The binder covered a surface of a Peptidase M23 domain-containing protein from Veronia that was made mostly of loops, with a short stretch of helix. Acidic side chains lay among aromatic rings there, and the loops offered backbone groups for hydrogen bonds.

Target sequence: MNTSFESLLKFQEVANILPEKFQFGRALVVDLSRTSKIWQQAAAEKKDVDTWVLSQMAERQAVMSIGRYNEQRPIYENTEQFADTPSRDLHIGLDLGVPSGTPCFSPLKATVHSVADHQHQGDYGPTVILRHQIEKVVFFTLFGHLASETLSHLTPGQTLAAGELLGWVGEKSENGGWAPHLHLQIIKELGEYTDDYPGVAFMSDSEYMLANCPNPNLLIRRDDI

Starting binder, a nanobody: QVQLQESGGGLVQAGGSLRLSCAASGSISKILAIGWYRQAPGKLRELVAAIYSNGTTIYADSVKGRFTISRDNAKNTVYLQMNSLKAEDTAVYYCNARHYLALTGDQYWGQGTQVTVSS

Folding the sequences together gives this model.
Amino acid sequence: MNTSFESLLKFQEVANILPEKFQFGRALVVDLSRTSKIWQQAAAEKKDVDTWVLSQMAERQAVMSIGRYNEQRPIYENTEQFADTPSRDLHIGLDLGVPSGTPCFSPLKATVHSVADHQHQGDYGPTVILRHQIEKVVFFTLFGHLASETLSHLTPGQTLAAGELLGWVGEKSENGGWAPHLHLQIIKELGEYTDDYPGVAFMSDSEYMLANCPNPNLLIRRDDI
Amino acid sequence: QVQLQESGGGLVQAGGSLRLSCAASGSISKILAIGWYRQAPGKLRELVAAIYSNGTTIYADSVKGRFTISRDNAKNTVYLQMNSLKAEDTAVYYCNARHYLALTGDQYWGQGTQVTVSS
Repeated sequence: MNTSFESLLKFQEVANILPEKFQFGRALVVDLSRTSKIWQQAAAEKKDVDTWVLSQMAERQAVMSIGRYNEQRPIYENTEQFADTPSRDLHIGLDLGVPSGTPCFSPLKATVHSVADHQHQGDYGPTVILRHQIEKVVFFTLFGHLASETLSHLTPGQTLAAGELLGWVGEKSENGGWAPHLHLQIIKELGEYTDDYPGVAFMSDSEYMLANCPNPNLLIRRDDI
Repeated sequence: QVQLQESGGGLVQAGGSLRLSCAASGSISKILAIGWYRQAPGKLRELVAAIYSNGTTIYADSVKGRFTISRDNAKNTVYLQMNSLKAEDTAVYYCNARHYLALTGDQYWGQGTQVTVSS
């Protein structure tokens, strides 16, 4: 973790990214790691994981589900690999499961860096990257799995105030094929990327990716994650 | 899709030097990292060095100070300068590119080039 960047961001006054009822509401933090009981529990109930998560949210009266940042997930493991072959299974963003149509807001003053639609199955779908500057430090935020309406709402170069509407969470048919959620990521340097950025990483890249993509909870500021 | 073409392997005396090249072509705008792995007979393939899209470099501990990875963006080519070679550096060296979309990623490998270090 880059402690000077974390210190800078921790002391910023930030606006909510989601409506208050979700941002600070009761959440179900979903353990999608290799040792999680969810895999056995969903299978025992003959449900896919998304359906099982919704049932658990109802039982616990949670308004949001959360998929953790820096979580090694088995769905991307290559069981045919040699032990020294890298595997892709690290989640670099934070997943915030909320209903489709939920509005999303910029946490800080921003310039819209890109608005793009990534419509391959399992991709981000409509995606916004915002550019932020605090003192001399420039960084980016990425908002993925948005509604198609977002694409006509924003224009690259447009300025957003903290708390200004940037878009909406998309439904499965428009968001790259996912159960509705916001994928949130902080990115220090985009490098050669222009209108998206990797949200997962091979474990061989984990040191680099975790250094370049700090914990989005610096902006969400919840105690349960 | 990404295509990788390696060159520069061969036989060299211990203490000598070699320079490996890896030319990348195809959909190169989405490559997070290009680097080198090596595999000796009967051993697991291991990371040697990589260079990231923002210029950050990483090295295995066993090669730090002896090997240098660099990139020529105009030629889309990554180089591995290998100095002070030791017998234990003998291996097939593979170029590797890690190409990511948002929540999916692929690896691409070259065919490998043999480096043999004689004592």

Residues are numbered sequentially along each chain, not by an antibody scheme. All structures and binding changes were predicted by computation, and none was observed experimentally. Each design was compared with the baseline, the best binder up to that point.

## Design 1: positions 53, 100, 102 and 105

With serine 53 to tyrosine, tyrosine 100 to tryptophan, alanine 102 to proline and glycine 105 to alanine, predicted affinity was severely compromised. In the binder's CDR2 loop, Ser53 had rested against target Glu192. In CDR3, Tyr100 had hydrogen-bonded to target Asp205 and the Phe202 backbone, while Ala102 had paired backbones with target Gly199. Proline lacks a backbone NH and tryptophan needs more room, but the variant could not be placed reliably, and no swap could be blamed alone.

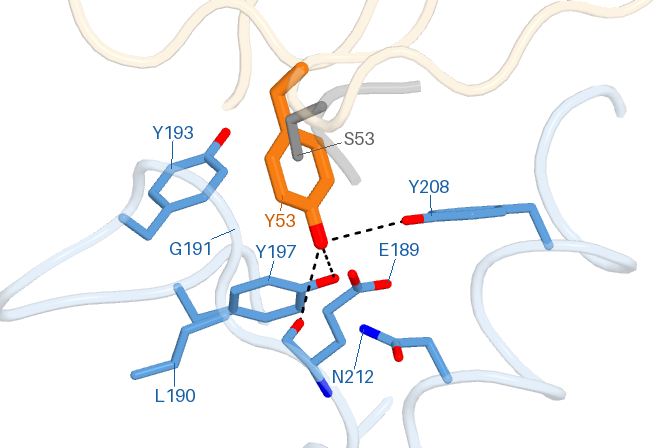
Serine 53 to tyrosine, with the old side chain gray, the new one orange, and target residues including Glu189, Tyr193 and Tyr208 blue. Here and below, any dashes link polar atoms that lie close in one sampled model; the description keeps to bonds found in a majority of the models.

## Design 2: position 98

The swap here was arginine 98 to glycine, and modelled binding worsened sharply. This CDR3 arginine had lain against target Phe202 and formed a salt bridge with Asp205. Glycine offers neither the reach nor the charge, which probably explains why no dependable binding mode emerged.

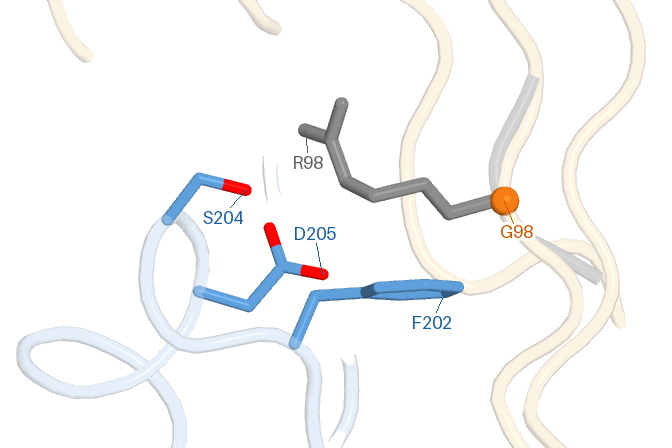
Arginine 98 to glycine, laid onto the earlier pose, with target Phe202, Ser204 and Asp205.

## Design 3: position 105

After glycine 105 to asparagine, predicted binding was far worse than the baseline's. Gly105, in CDR3, had only grazed target Arg88 and Phe202, and the variant's placement was uncertain. The contacts did not explain so large a drop.

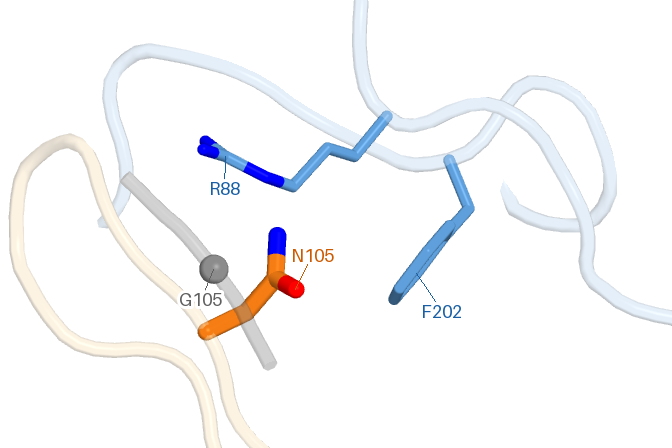
Glycine 105 to asparagine, with target Arg88 and Phe202.

## Design 4: position 100

The computed outcome of tyrosine 100 to phenylalanine was a large loss. The binder's ring had nestled against target Pro198, Val200, Ala201 and Phe202, with hydrogen bonds to Asp205 and the Phe202 backbone. Removing only the hydroxyl left no convincing complex, suggesting that those bonds anchored CDR3.

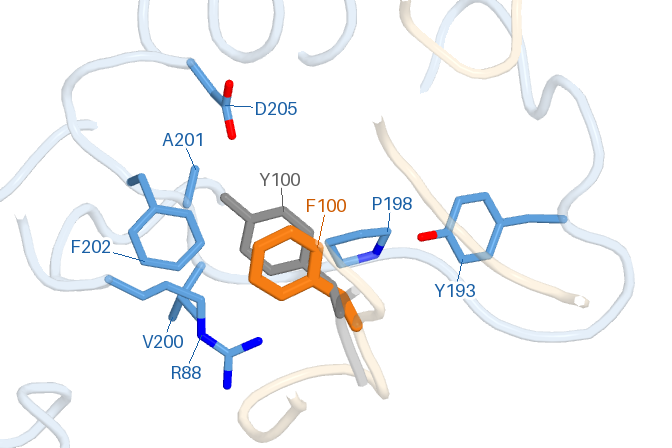
Tyrosine 100 to phenylalanine, with target Pro198, Phe202 and Asp205.

## Design 5: position 102

Swapping alanine 102 to aspartate gave a much weaker predicted binder. Ala102 had sat against target Asp123 and Tyr124 while bonding to the Gly199 backbone. The new arrangement was unresolved, but a larger, negative side chain plausibly crowded this spot and repelled Asp123.

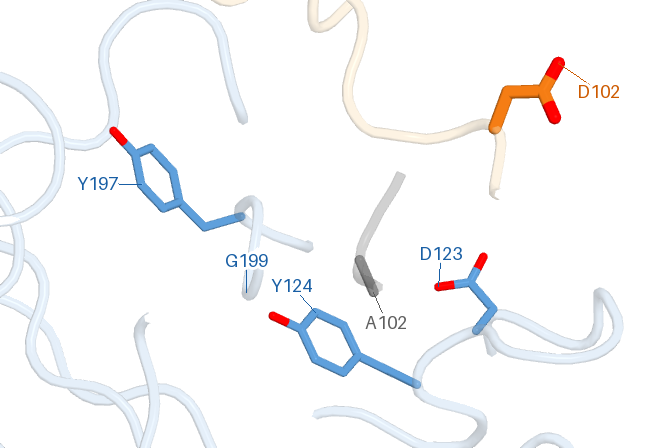
Alanine 102 to aspartate, laid onto the earlier pose, with target Asp123, Tyr124 and Gly199.

## Design 6: positions 29, 52, 101 and 104

Together, serine 29 to aspartate, tyrosine 52 to leucine, leucine 101 to phenylalanine and threonine 104 to isoleucine were predicted to weaken the complex greatly. Only Tyr52 had been firmly engaged, hydrogen-bonding to target Asp205 and leaning on Tyr208. Losing its ring and hydroxyl may have mattered, but that swap was not isolated and no trustworthy structure resulted.

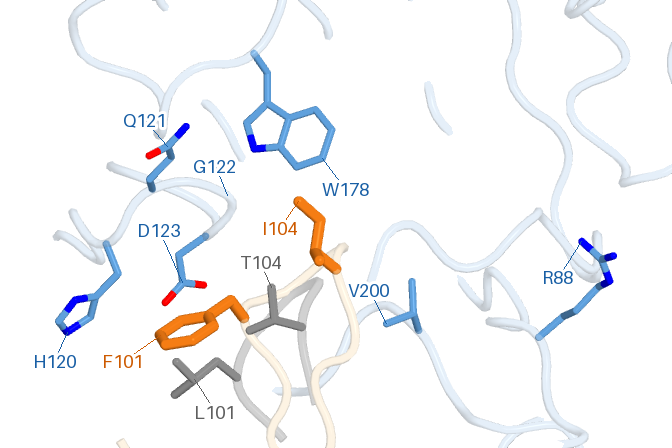
Threonine 104 to isoleucine and leucine 101 to phenylalanine, with target Arg88, Asp123 and Val200.

## Design 7: positions 29, 30, 32 and 104

With serine 29 to glycine, lysine 30 to leucine, leucine 32 to alanine and threonine 104 to lysine, computed affinity fell steeply. In CDR1, Lys30 had formed salt bridges with target Asp195 and Asp196, and Leu32 had touched target Asp205 and Met209. Removing that charge and bulk could have loosened the loop, though the variant's position was too uncertain to tell.

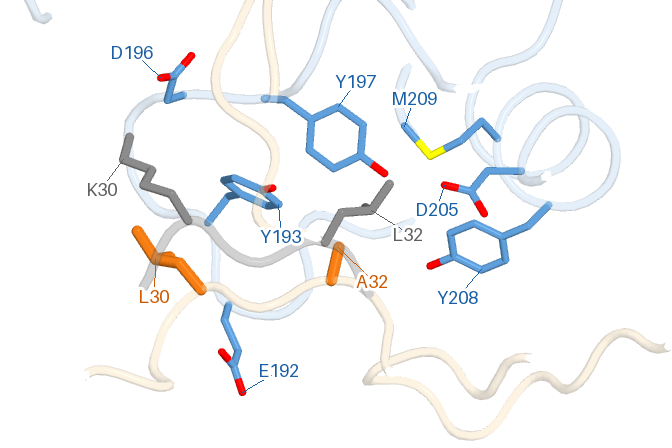
Lysine 30 to leucine and leucine 32 to alanine, with target Tyr193, Asp196, Asp205 and Met209.

## Design 8: position 56

Next came threonine 56 to valine, and predicted binding worsened. Both side chains, similar in shape, rested on target Tyr208. Binder Gly105 gained a backbone hydrogen bond to target Arg88, while binder Leu32 lost contact with target Asp205. This CDR2 position may prefer a polar group, but the contacts gave no clear reason.

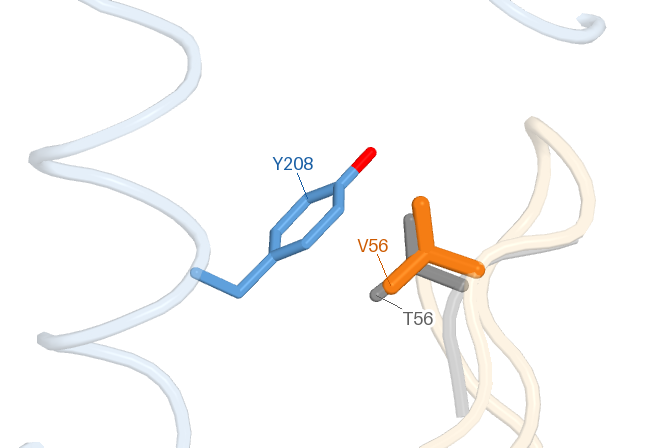
Threonine 56 to valine, with target Tyr208.

## Design 9: position 54

Modelled binding after asparagine 54 to tyrosine fell far below the baseline's. The small CDR2 amide had hydrogen-bonded to target Glu189 and Tyr208. A bulky ring probably could not reproduce that geometry, and the variant found no well-defined fit.

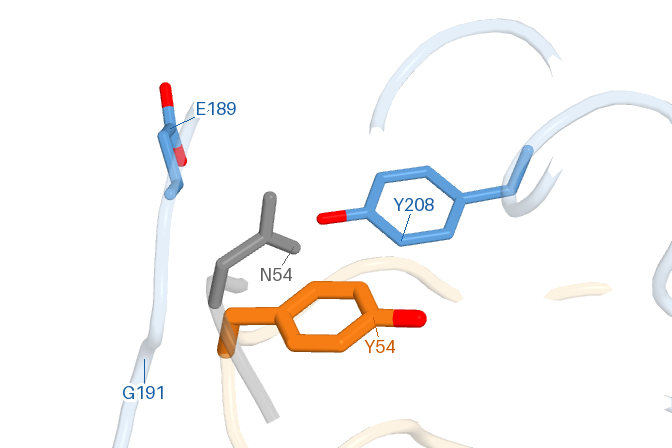
Asparagine 54 to tyrosine, with target Glu189, Gly191 and Tyr208.

## Design 10: position 102

For alanine 102 to glycine, the predicted outcome was a gain over the baseline, which was still the starting binder. Gly102 only brushed target Asp123, Tyr124 and Gly199, where alanine had made steady contacts. Elsewhere, binder Lys30 and Tyr100 gained backbone hydrogen bonds to target Glu192 and Tyr193, respectively, and binder Leu32 shifted from target Asp205 to Tyr208. Binder Asn54 lost its hydrogen bond to that tyrosine.

Glycine's small size and flexibility may have let the loops settle better, consistent with aspartate's poor showing here. This design became the baseline.

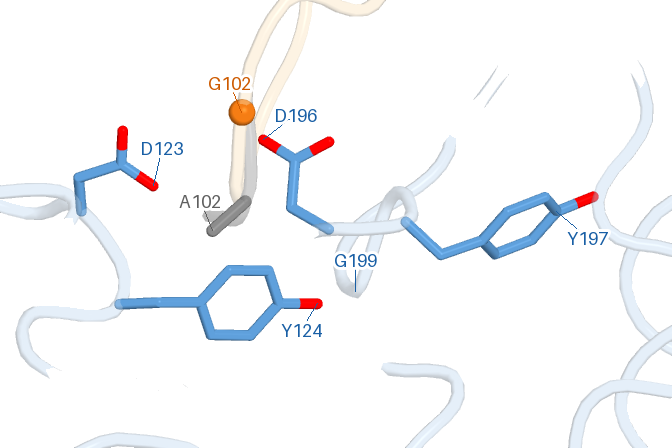
Alanine 102 to glycine, with target Asp123, Tyr124 and Gly199.

## Design 11: positions 30, 32, 98 and 105

Combining lysine 30 to arginine, leucine 32 to phenylalanine, arginine 98 to proline and glycine 105 to leucine produced a far weaker predicted binder. Arg30 and Phe32 kept similar partners, and Leu105 reached several target residues, including Tyr76 and Phe202. Pro98, however, lost the salt bridge to target Asp205, and binder Leu103 lost backbone bonds to target Gly199 and Val200. The missing arginine was a likely contributor, given design 2.

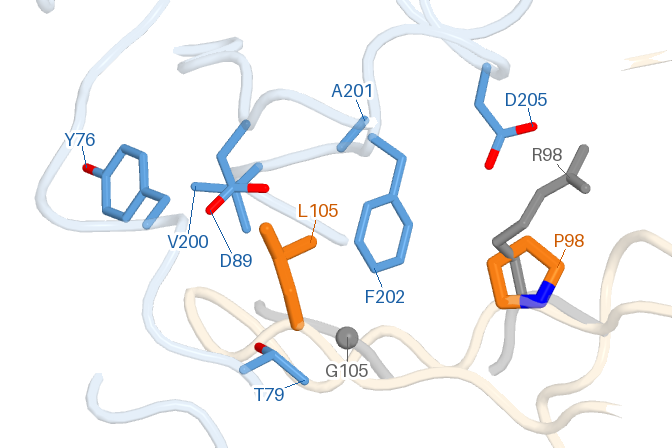
Glycine 105 to leucine and arginine 98 to proline, with target Tyr76, Phe202 and Asp205.

## Design 12: position 30

Lysine 30 to tyrosine was predicted to weaken the complex. Tyr30 kept the contact and backbone bond with target Tyr193, but gave up the salt bridge to Asp196 and the backbone bond to Glu192. Binder Gly102 gained backbone bonds as Leu103 lost them. The ring apparently did not repay the loss of a positive partner for target Asp196.

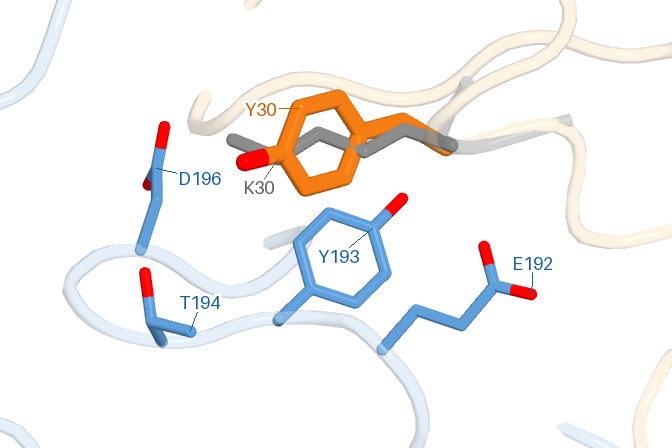
Lysine 30 to tyrosine, with target Glu192, Tyr193 and Asp196.

## Design 13: positions 32, 52, 54 and 107

With leucine 32 to methionine, tyrosine 52 to phenylalanine, asparagine 54 to glycine and glutamine 107 to methionine, expected affinity was greatly reduced. Met32 spread onto target Tyr193, Tyr197 and Pro198. The other swaps removed hydrogen bonds to target Asp205, Glu189 and the Pro86 backbone, respectively. Added nonpolar contact seemed a poor trade for those bonds.

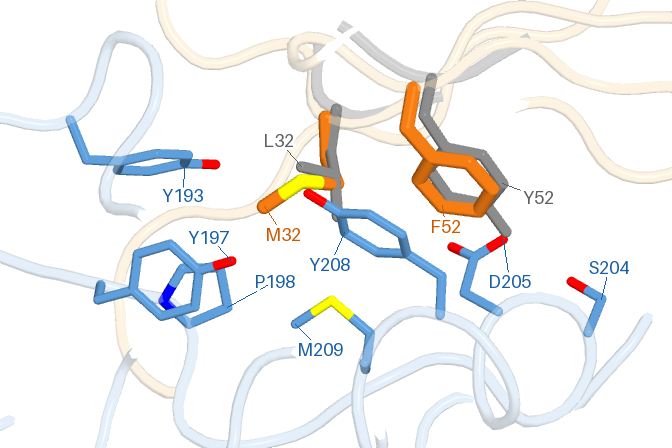
Leucine 32 to methionine and tyrosine 52 to phenylalanine, with target Tyr193, Asp205 and Tyr208.

## Design 14: positions 33, 101, 104 and 105

The swaps were alanine 33 to valine, leucine 101 to lysine, threonine 104 to asparagine and glycine 105 to alanine, and modelled binding improved. Leu101 had scarcely reached the target, whereas Lys101 formed salt bridges with its Asp123 and Asp196 and a hydrogen bond to His118. Ala105 kept the backbone bond to target Arg88 and added packing against Arg88 and Phe202. Val33 stayed marginal, Asn104 gave up threonine's contacts with target Arg88 and Val200, and binder Lys30 lost its backbone bonds.

A positive charge between two aspartates was the most plausible benefit, though no design isolated it. All four swaps joined Gly102 in the baseline.

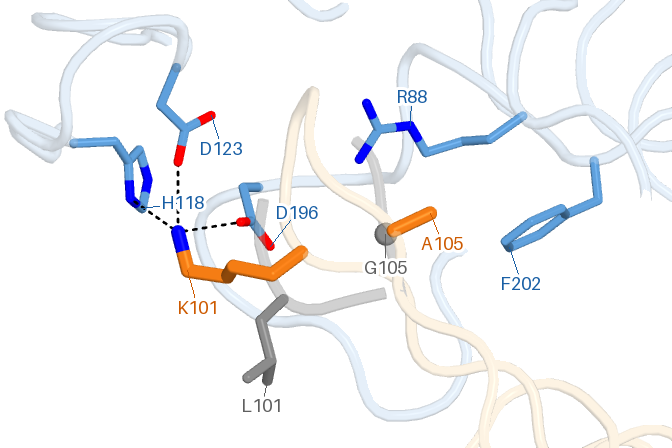
Glycine 105 to alanine and leucine 101 to lysine, with target Arg88, His118, Asp123, Asp196 and Phe202.

## Design 15: position 57

Predicted binding after threonine 57 to alanine was about on par with the baseline's. Neither side chain at this CDR2 position made lasting contact with the target, which probably explains the indifference. The baseline kept threonine.

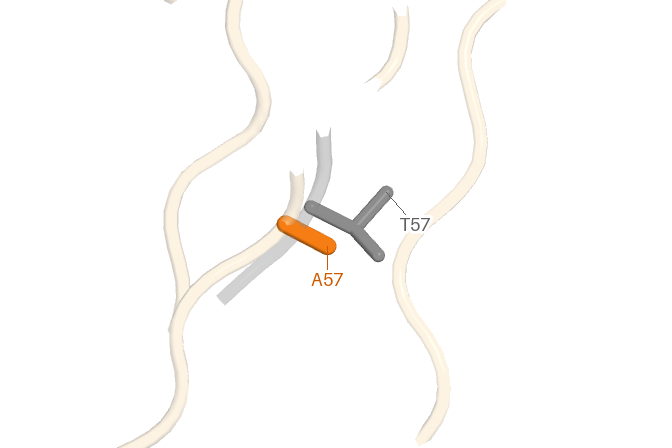
Threonine 57 to alanine, with no target residue close enough to be drawn.

## Design 16: position 30

On the updated baseline, the computed outcome of lysine 30 to tyrosine was a gain. Lys30 had by then only skimmed target Glu192 and Tyr193, while Tyr30 lay against Tyr193 and restored the backbone bond to it. Binder Leu32 and Tyr100 lost contact with target Met209.

Unlike in design 12, the lysine had no salt bridge to surrender. With binder Lys101 pairing with target Asp196, position 30 was probably free to benefit from a ring. The swap was kept.

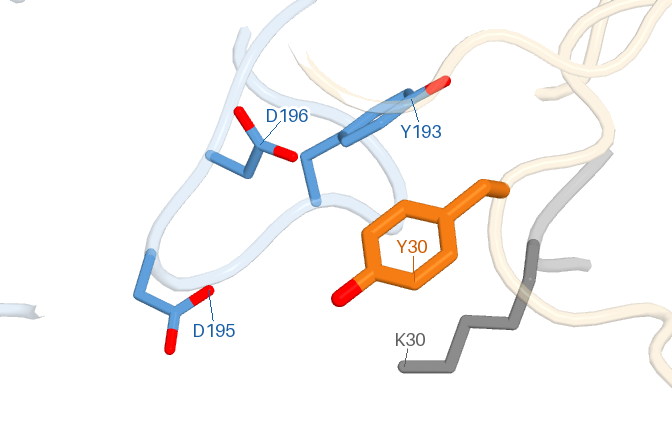
Lysine 30 to tyrosine, with the old binder laid onto the new pose beside target Tyr193, Asp195 and Asp196.

## What the target wanted

Design 16 was the best overall, predicted to bind far better than the start. It carried lysine 30 to tyrosine, alanine 33 to valine, leucine 101 to lysine, alanine 102 to glycine, threonine 104 to asparagine and glycine 105 to alanine.

Final sequence: QVQLQESGGGLVQAGGSLRLSCAASGSISYILVIGWYRQAPGKLRELVAAIYSNGTTIYADSVKGRFTISRDNAKNTVYLQMNSLKAEDTAVYYCNARHYKGLNADQYWGQGTQVTVSS

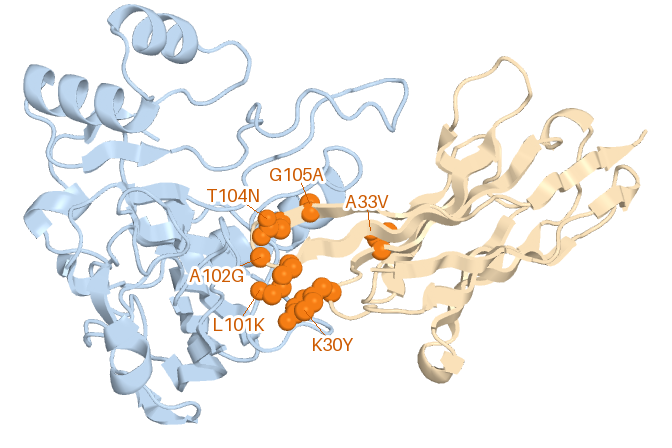
The final complex, with the target pale blue, the binder pale orange and side chains that differ from the start as orange spheres.

The predictions favored surrounding target Asp205 with the binder's Arg98 charge and its Tyr52 and Tyr100 hydroxyls, and keeping small polar residues at binder positions 54 and 56 beside target Tyr208. In CDR3 they favored glycine at 102 and, within a group of swaps, lysine at 101 and alanine at 105. The unchanged Leu103 covered target Tyr124 and Trp178. Tyrosine at 30 helped only in the baseline where another lysine served target Asp196.

They disfavored aspartate at 102, asparagine at 105, a large ring at 54, and trading the central hydrogen bonds and salt bridge for nonpolar contact.